# A nanobody against the ribonuclease VapC

The surface covered by this nanobody lay on Ribonuclease VapC from Verrucomicrobiota, across helices and adjoining loops from two stretches of the chain. One stretch presented aromatic side chains and lysines, while the other mixed acidic residues with nonpolar ones.

Target sequence: MIYFDSAYIAKFYLTEPDSARVKALAEAEGQVCCSIVGRVEVAQVFHRKFREDQVNREEARALFDQFDADCAAGLWTWLPLTHELAIEAAGAFRGLAPELALRTADAIHLASAKQHGLRAVFTNDSRMLAAAGAFKLGGKSI

Starting nanobody: DVQLVESGGGLVQPGGSLRLSCAASESIAGINPLAWYRQGPGEQRELVAVIFSNGGTYYADSVKGRFTISRDNAKNMVYLLMSNLRPEDTAVYYCNRLSSDPWGQGTQVTVSS

Predicted complex (target, then binder):
């Protein structure tokens, strides 16, 4: 089981230069997990593409429909955002070095990966990469 | 980077069938999704069908039940099987990623009695 952030999951739906490598990694691992907050973030990516005229309304609908179908089919393992997880994520900021500008959703991703026994988080986000060690995780970018 | 070349168009009678092909210059296994578009005389280019790498599909309402999109990653091919063709299906058909420049030359489909 491997942890992807929402941007990595979105690469399955919109081809970017690294999408082939991301897909190959997921297929080799057989199961991809992400915090349930990432489900919202993927939907936001599709909406942003529409707002920025990178896709039109019908194309955006195709993306939303396919993502919803994949979620219903269990392609993605969504990790719950529990009360206990929120407390743990908030608590992580108490000892966080001042140069680490970790955002709310980033902390939820890292805490979620840690709570579920993952050893790494796959992301291109520099904030998550820099803070992964504080959660005893490896930050990986492919 | 990836070039997509359309073929298989032609003249067909109403109610007839055609299979369009889209040949990719490189592997399509990492390209998701792929789509067919069409542009009729004096019209804007419109989405016809989308295929995702996991086999999921989307169809415009005007072609649902008549057209089938498929992909063959091993052959680097995308197909559009068009059945029960109507005169209003007359257009140049294009294969591409979603709304992505550049566009190929397309392949002409003409449905006429």

All structures and outcomes here were predicted computationally, and none was tested by experiment. Numbering is sequential along each chain and follows no antibody scheme.

At the start, binder N32 in CDR1 hydrogen-bonded to target F12 and T15. In CDR2, F52 lay against target L63 and Q66, N54 bonded to target Q66 and D70, and Y58 bonded to target E58. Framework residues Y37 and L47 joined CDR3 residues L98 and S99 around target E59. Each round edited the best binder so far, called the reference.

## Round 1: A29S/Y58F

A29S/Y58F left predicted binding about the same, and the reference was kept. In CDR1, A29 had grazed target K23, whereas serine found no steady partner. In CDR2, phenylalanine lost tyrosine's contacts with target E58 but still covered R61 and A62, suggesting that the hydroxyl's hydrogen bond was dispensable.

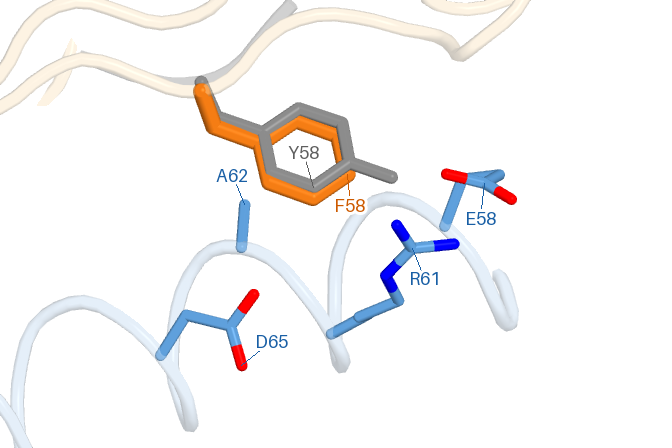
Y58F is shown with the old side chain in gray, the new one in orange, and target E58, R61, A62 and D65 in blue. Only one of the repeated predictions is pictured each time, with dashes for its possible hydrogen bonds; the discussion ignores those that don't recur across predictions.

## Round 2: F52Y/Y58T

F52Y/Y58T gave a far poorer predicted binder. The complex could not be modelled reliably, leaving the new contacts unknown. An added hydroxyl may have fitted badly beside target L63, or threonine may have been too short to cover target R61 and A62.

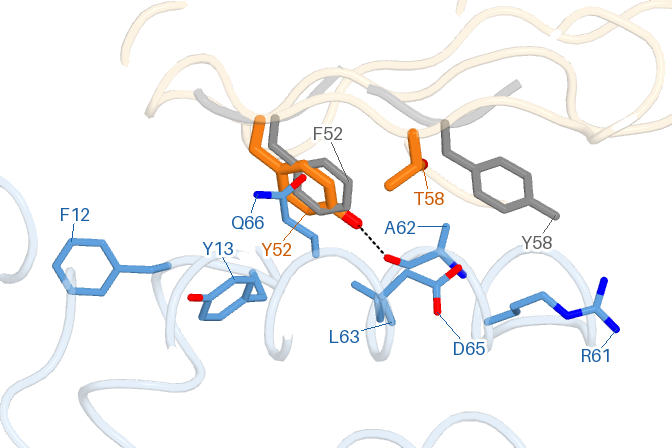
F52Y/Y58T is shown with target residues including R61, A62, L63 and Q66.

## Round 3: S53W/Y58H

The CDR2 pair S53W/Y58H outperformed the reference in silico and replaced it. Serine had only brushed target K23, but tryptophan packed against F12, K23 and L75. Histidine kept just target A62 among tyrosine's partners in this model. The broad indole ring plausibly helped by burying nonpolar surface, although the paired edits could not be credited separately.

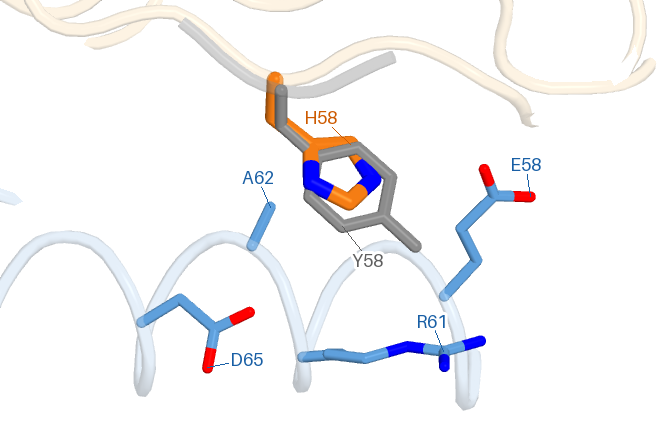
Y58H is shown beside target E58, R61, A62 and D65.

## Round 4: W53Q/G56H

W53Q/G56H was expected to reduce affinity sharply. No dependable binding geometry emerged. Glutamine removed the ring that had covered target F12, K23 and L75, while histidine added bulk where CDR2 passed close to target Q66. Either could have been responsible.

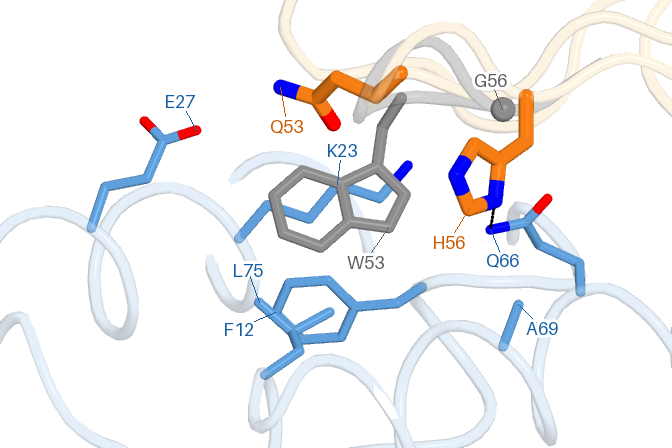
W53Q/G56H is shown with target residues including F12, K23, Q66 and L75.

## Round 5: D101T

D101T alone made a better predicted binder, which became the reference. Neither aspartate nor threonine at this CDR3 position touched the target consistently, so contacts did not explain the gain. Removing a negative charge might have eased the approach to an acidic surface.

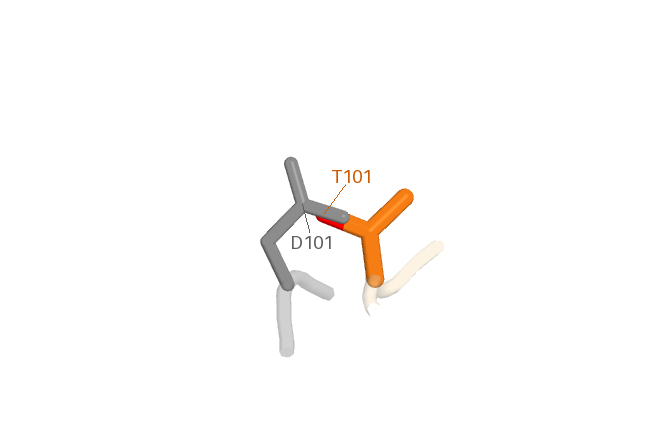
D101T is shown with no target residue near enough to draw.

## Round 6: G56L

With G56L, the design underperformed badly in silico. Glycine had made glancing contact with target Q66, and the leucine variant could not be placed with confidence. This single edit suggested that CDR2 needed either glycine's small size or its unusual backbone freedom.

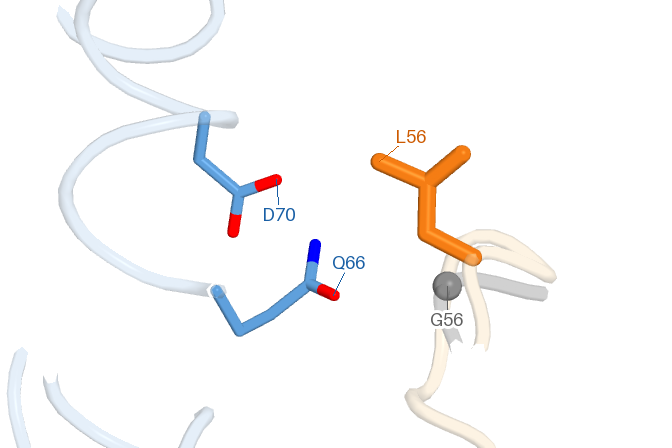
G56L is shown near target Q66 and D70.

## Round 7: I31V/F52Q

Predicted affinity fell steeply with I31V/F52Q. Valine in CDR1 skimmed target T15, as isoleucine had. F52 had packed against target Y13, L63 and Q66; glutamine kept Y13 and Q66 and added a hydrogen bond to the Y13 backbone, but lost L63. A polar bond apparently did not make up for the ring's nonpolar packing.

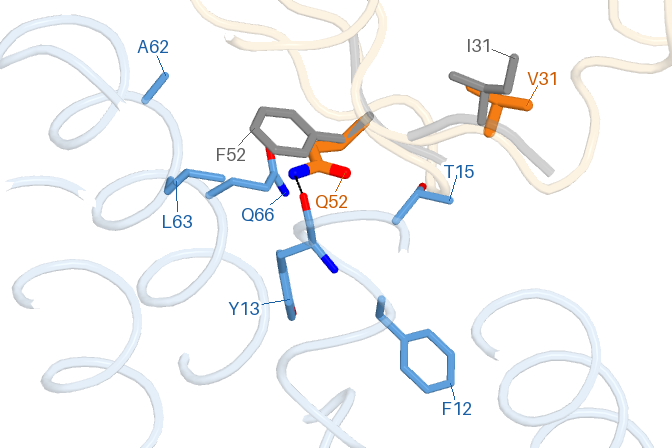
I31V/F52Q is shown with target residues including Y13, T15, L63 and Q66.

## Round 8: W53S/H58N

W53S/H58N produced a much poorer predicted binder. Serine hydrogen-bonded to target K23 in place of tryptophan's packing against F12, K23 and L75. In the current reference, binder H58 bonded to target E58 and lay against R61 and A62, of which asparagine retained only A62. Both edits removed rings, and the lost coverage probably outweighed the new bond.

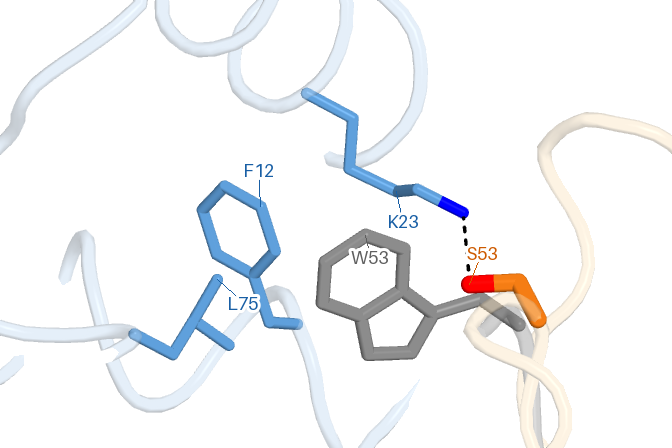
W53S is shown beside target F12, K23 and L75.

## Round 9: P33L/H58I

P33L/H58I underperformed the reference in silico. In CDR1, leucine turned proline's faint contact with target Y13 into packing, and neighbouring N32 gained a bond to the target K11 backbone and packing against F12. Isoleucine kept target A62 but exchanged E58 and R61 for D65 and Q66. Losing a hydrogen bond and placing a hydrocarbon beside polar groups may have cost more than CDR1 gained.

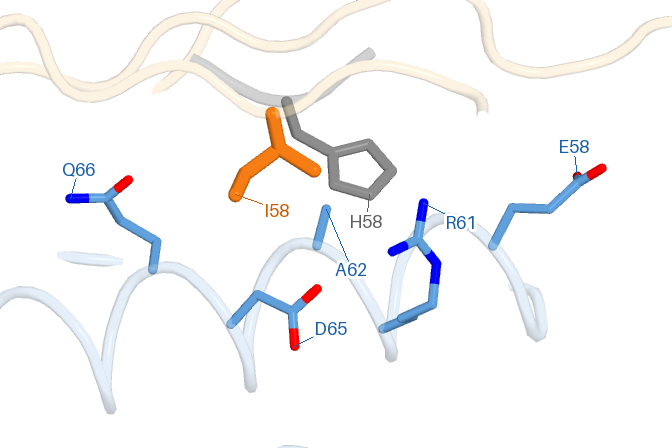
H58I is shown with target E58, R61, A62, D65 and Q66.

## Round 10: G56I

A large loss of affinity was predicted for G56I. With a branched side chain replacing the glycine near target Q66, the model gave no trustworthy arrangement. The result echoed leucine and strengthened the inference that this position could not accommodate bulk.

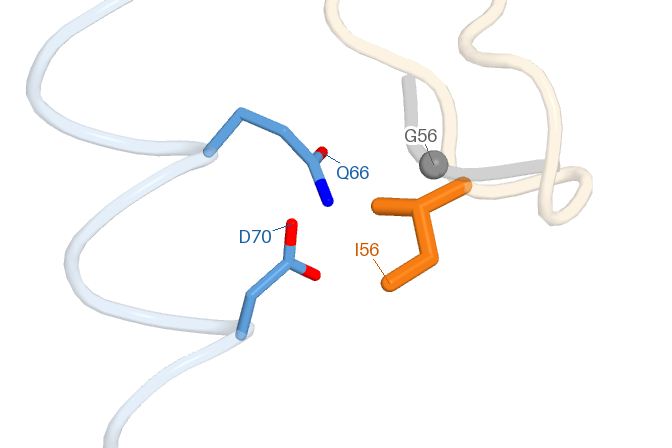
G56I is shown near target Q66 and D70.

## Round 11: G30S/W53Y

The G30S/W53Y variant was a poorer predicted binder. Where glycine in CDR1 had only grazed target T15, serine packed against A20 and bonded through its backbone to K23. Tyrosine, however, kept only target F12 from tryptophan's partners, losing K23 and L75. The smaller aromatic ring seemed unable to span the patch.

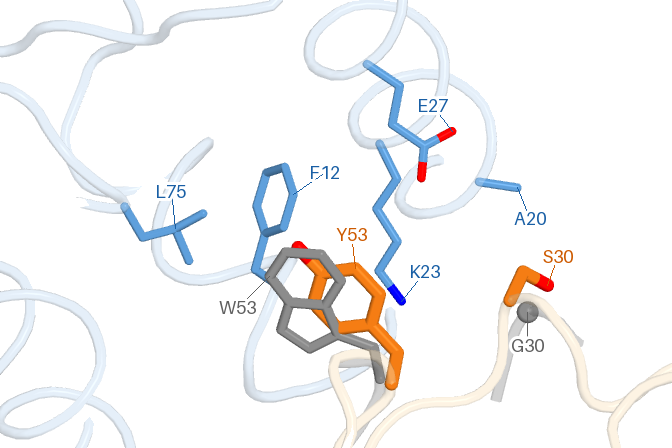
G30S/W53Y is shown with target F12, A20, K23, E27 and L75.

## Round 12: I31F/S99N

I31F/S99N performed on a par with the reference in silico and was not adopted. Phenylalanine traded a light touch on target T15 for packing against K23. In CDR3, asparagine reproduced serine's hydrogen bond to the target Q54 backbone and its contact with V55, suggesting that either small polar residue could serve.

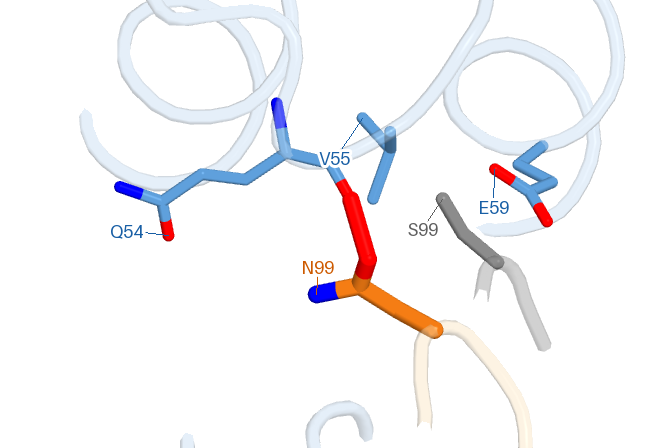
S99N is shown beside target Q54, V55 and E59.

## Round 13: G30F/F52L

G30F/F52L was expected to reduce affinity greatly. The modelled complex was too uncertain for contacts to be assigned. Leucine preserved nonpolar character but lacked the flat face that had met target Y13, L63 and Q66. Phenylalanine could also have crowded CDR1 near target T15.

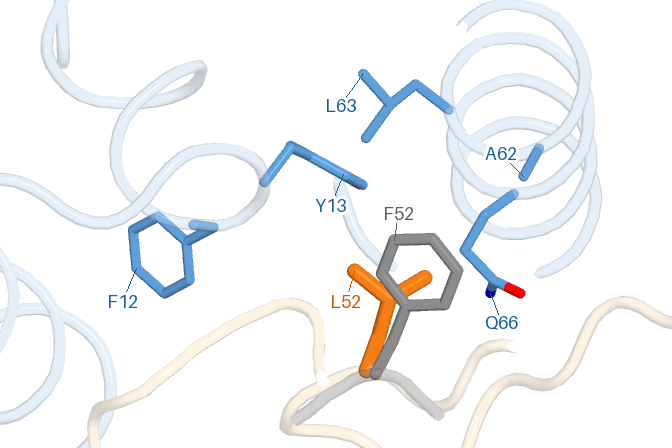
F52L is shown with target F12, Y13, A62, L63 and Q66.

## Round 14: F52S/N54Y

A far poorer predicted binder resulted from F52S/N54Y. Its position on the target remained unresolved. Serine removed the ring from binder position 52, and tyrosine replaced the amide that had bonded to target D70, so lost packing and a lost polar contact were both plausible causes.

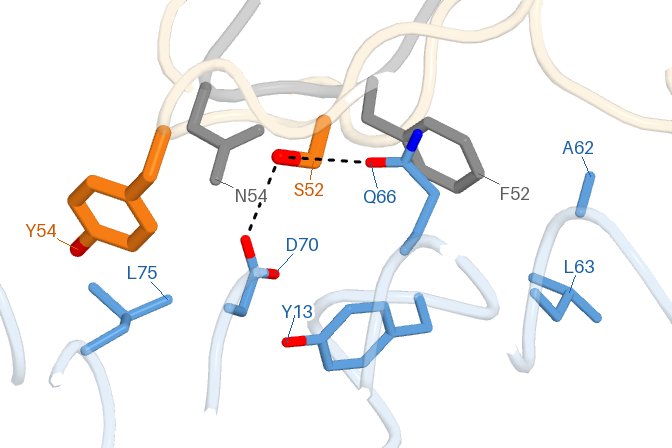
F52S/N54Y is shown with target residues including Y13, L63, Q66 and D70.

## Round 15: G30A/P33A

The CDR1 pair G30A/P33A was expected to enhance affinity and was carried forward. A30 bonded through its backbone to target K23, where glycine had merely brushed T15, and A33 gave up proline's slight contact with target Y13. Between them, binder N32 gained hydrogen bonds to target T15 and the K11 backbone, plus packing against F12. The alanines may have let the loop settle more favorably, though neither was tested alone.

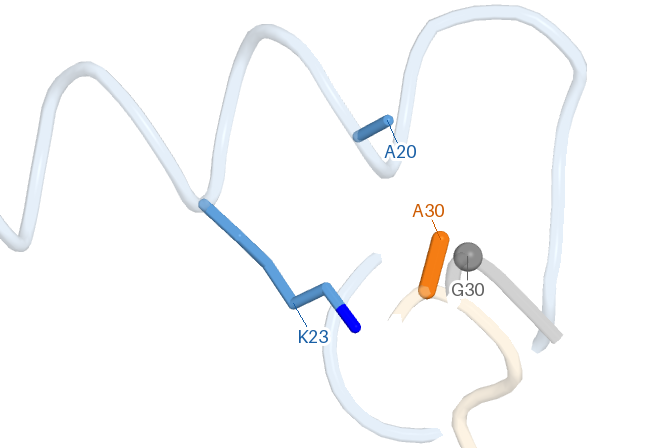
G30A is shown beside target A20 and K23.

## Round 16: W53R

W53R underperformed the new reference by a wide margin in silico. Tryptophan had been resting against target F12, Y13 and L75. Arginine instead formed a salt bridge with target E27 while bringing its positive charge close to K23, and binder N32 lost a hydrogen bond and packing with target T15. This isolated edit gave the clearest evidence that the site preferred a broad aromatic surface to a charged chain.

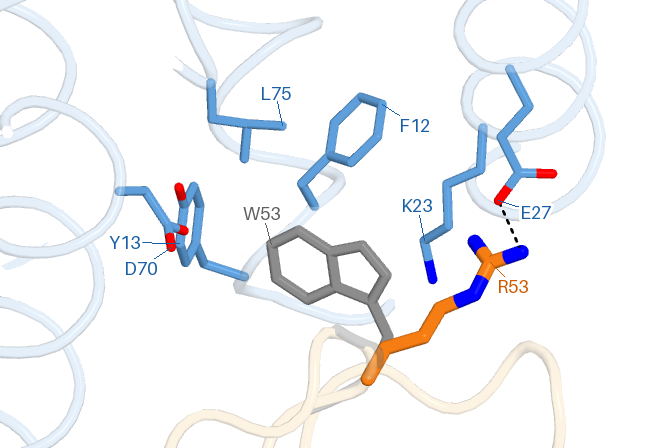
W53R is shown with target residues including F12, Y13, K23, E27 and L75.

## The final design

The best design came from round 15 and carried G30A/P33A/S53W/Y58H/D101T. It was a far better predicted binder than the starting nanobody, with a confidently modelled interface.

Final nanobody: DVQLVESGGGLVQPGGSLRLSCAASESIAAINALAWYRQGPGEQRELVAVIFWNGGTHYADSVKGRFTISRDNAKNMVYLLMSNLRPEDTAVYYCNRLSSTPWGQGTQVTVSS

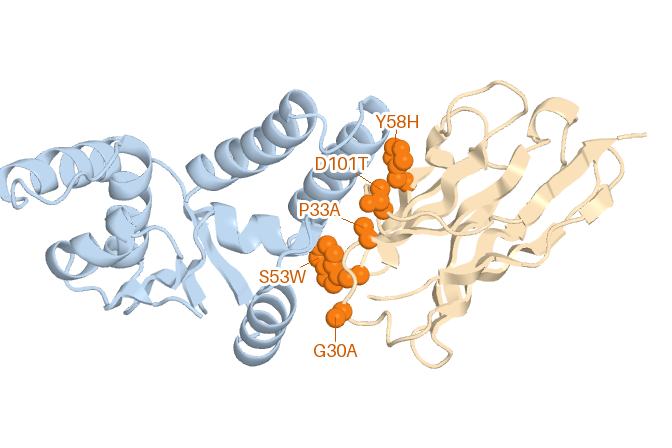
The final complex is shown with the target in pale blue, the binder in pale orange, and side chains that differ from the start as orange spheres.

## What the target asked of a binder

The predictions favored an aromatic core in CDR2, with F52 against target A62, L63 and Q66, and W53 across target F12, Y13 and L75. Polar residues flanked it, N54 bonding to target D70 and H58 to target E58. Binder position 58 appeared to accept several rings, whereas designs without one fared worse, always alongside another edit.

In CDR1, the favored combination placed alanines at 30 and 33 around a hydrogen-bonding N32. Binder Y37, L47, L98 and S99 surrounded target E59, though only S99 was varied. Threonine was preferred to aspartate at binder position 101, despite making no steady contact.

The predictions argued against bulk at binder G56, against smaller or charged replacements for W53 and, on the evidence of paired edits only, against replacing F52. New hydrogen bonds or a salt bridge did not rescue predicted affinity in any design that gave up this aromatic packing.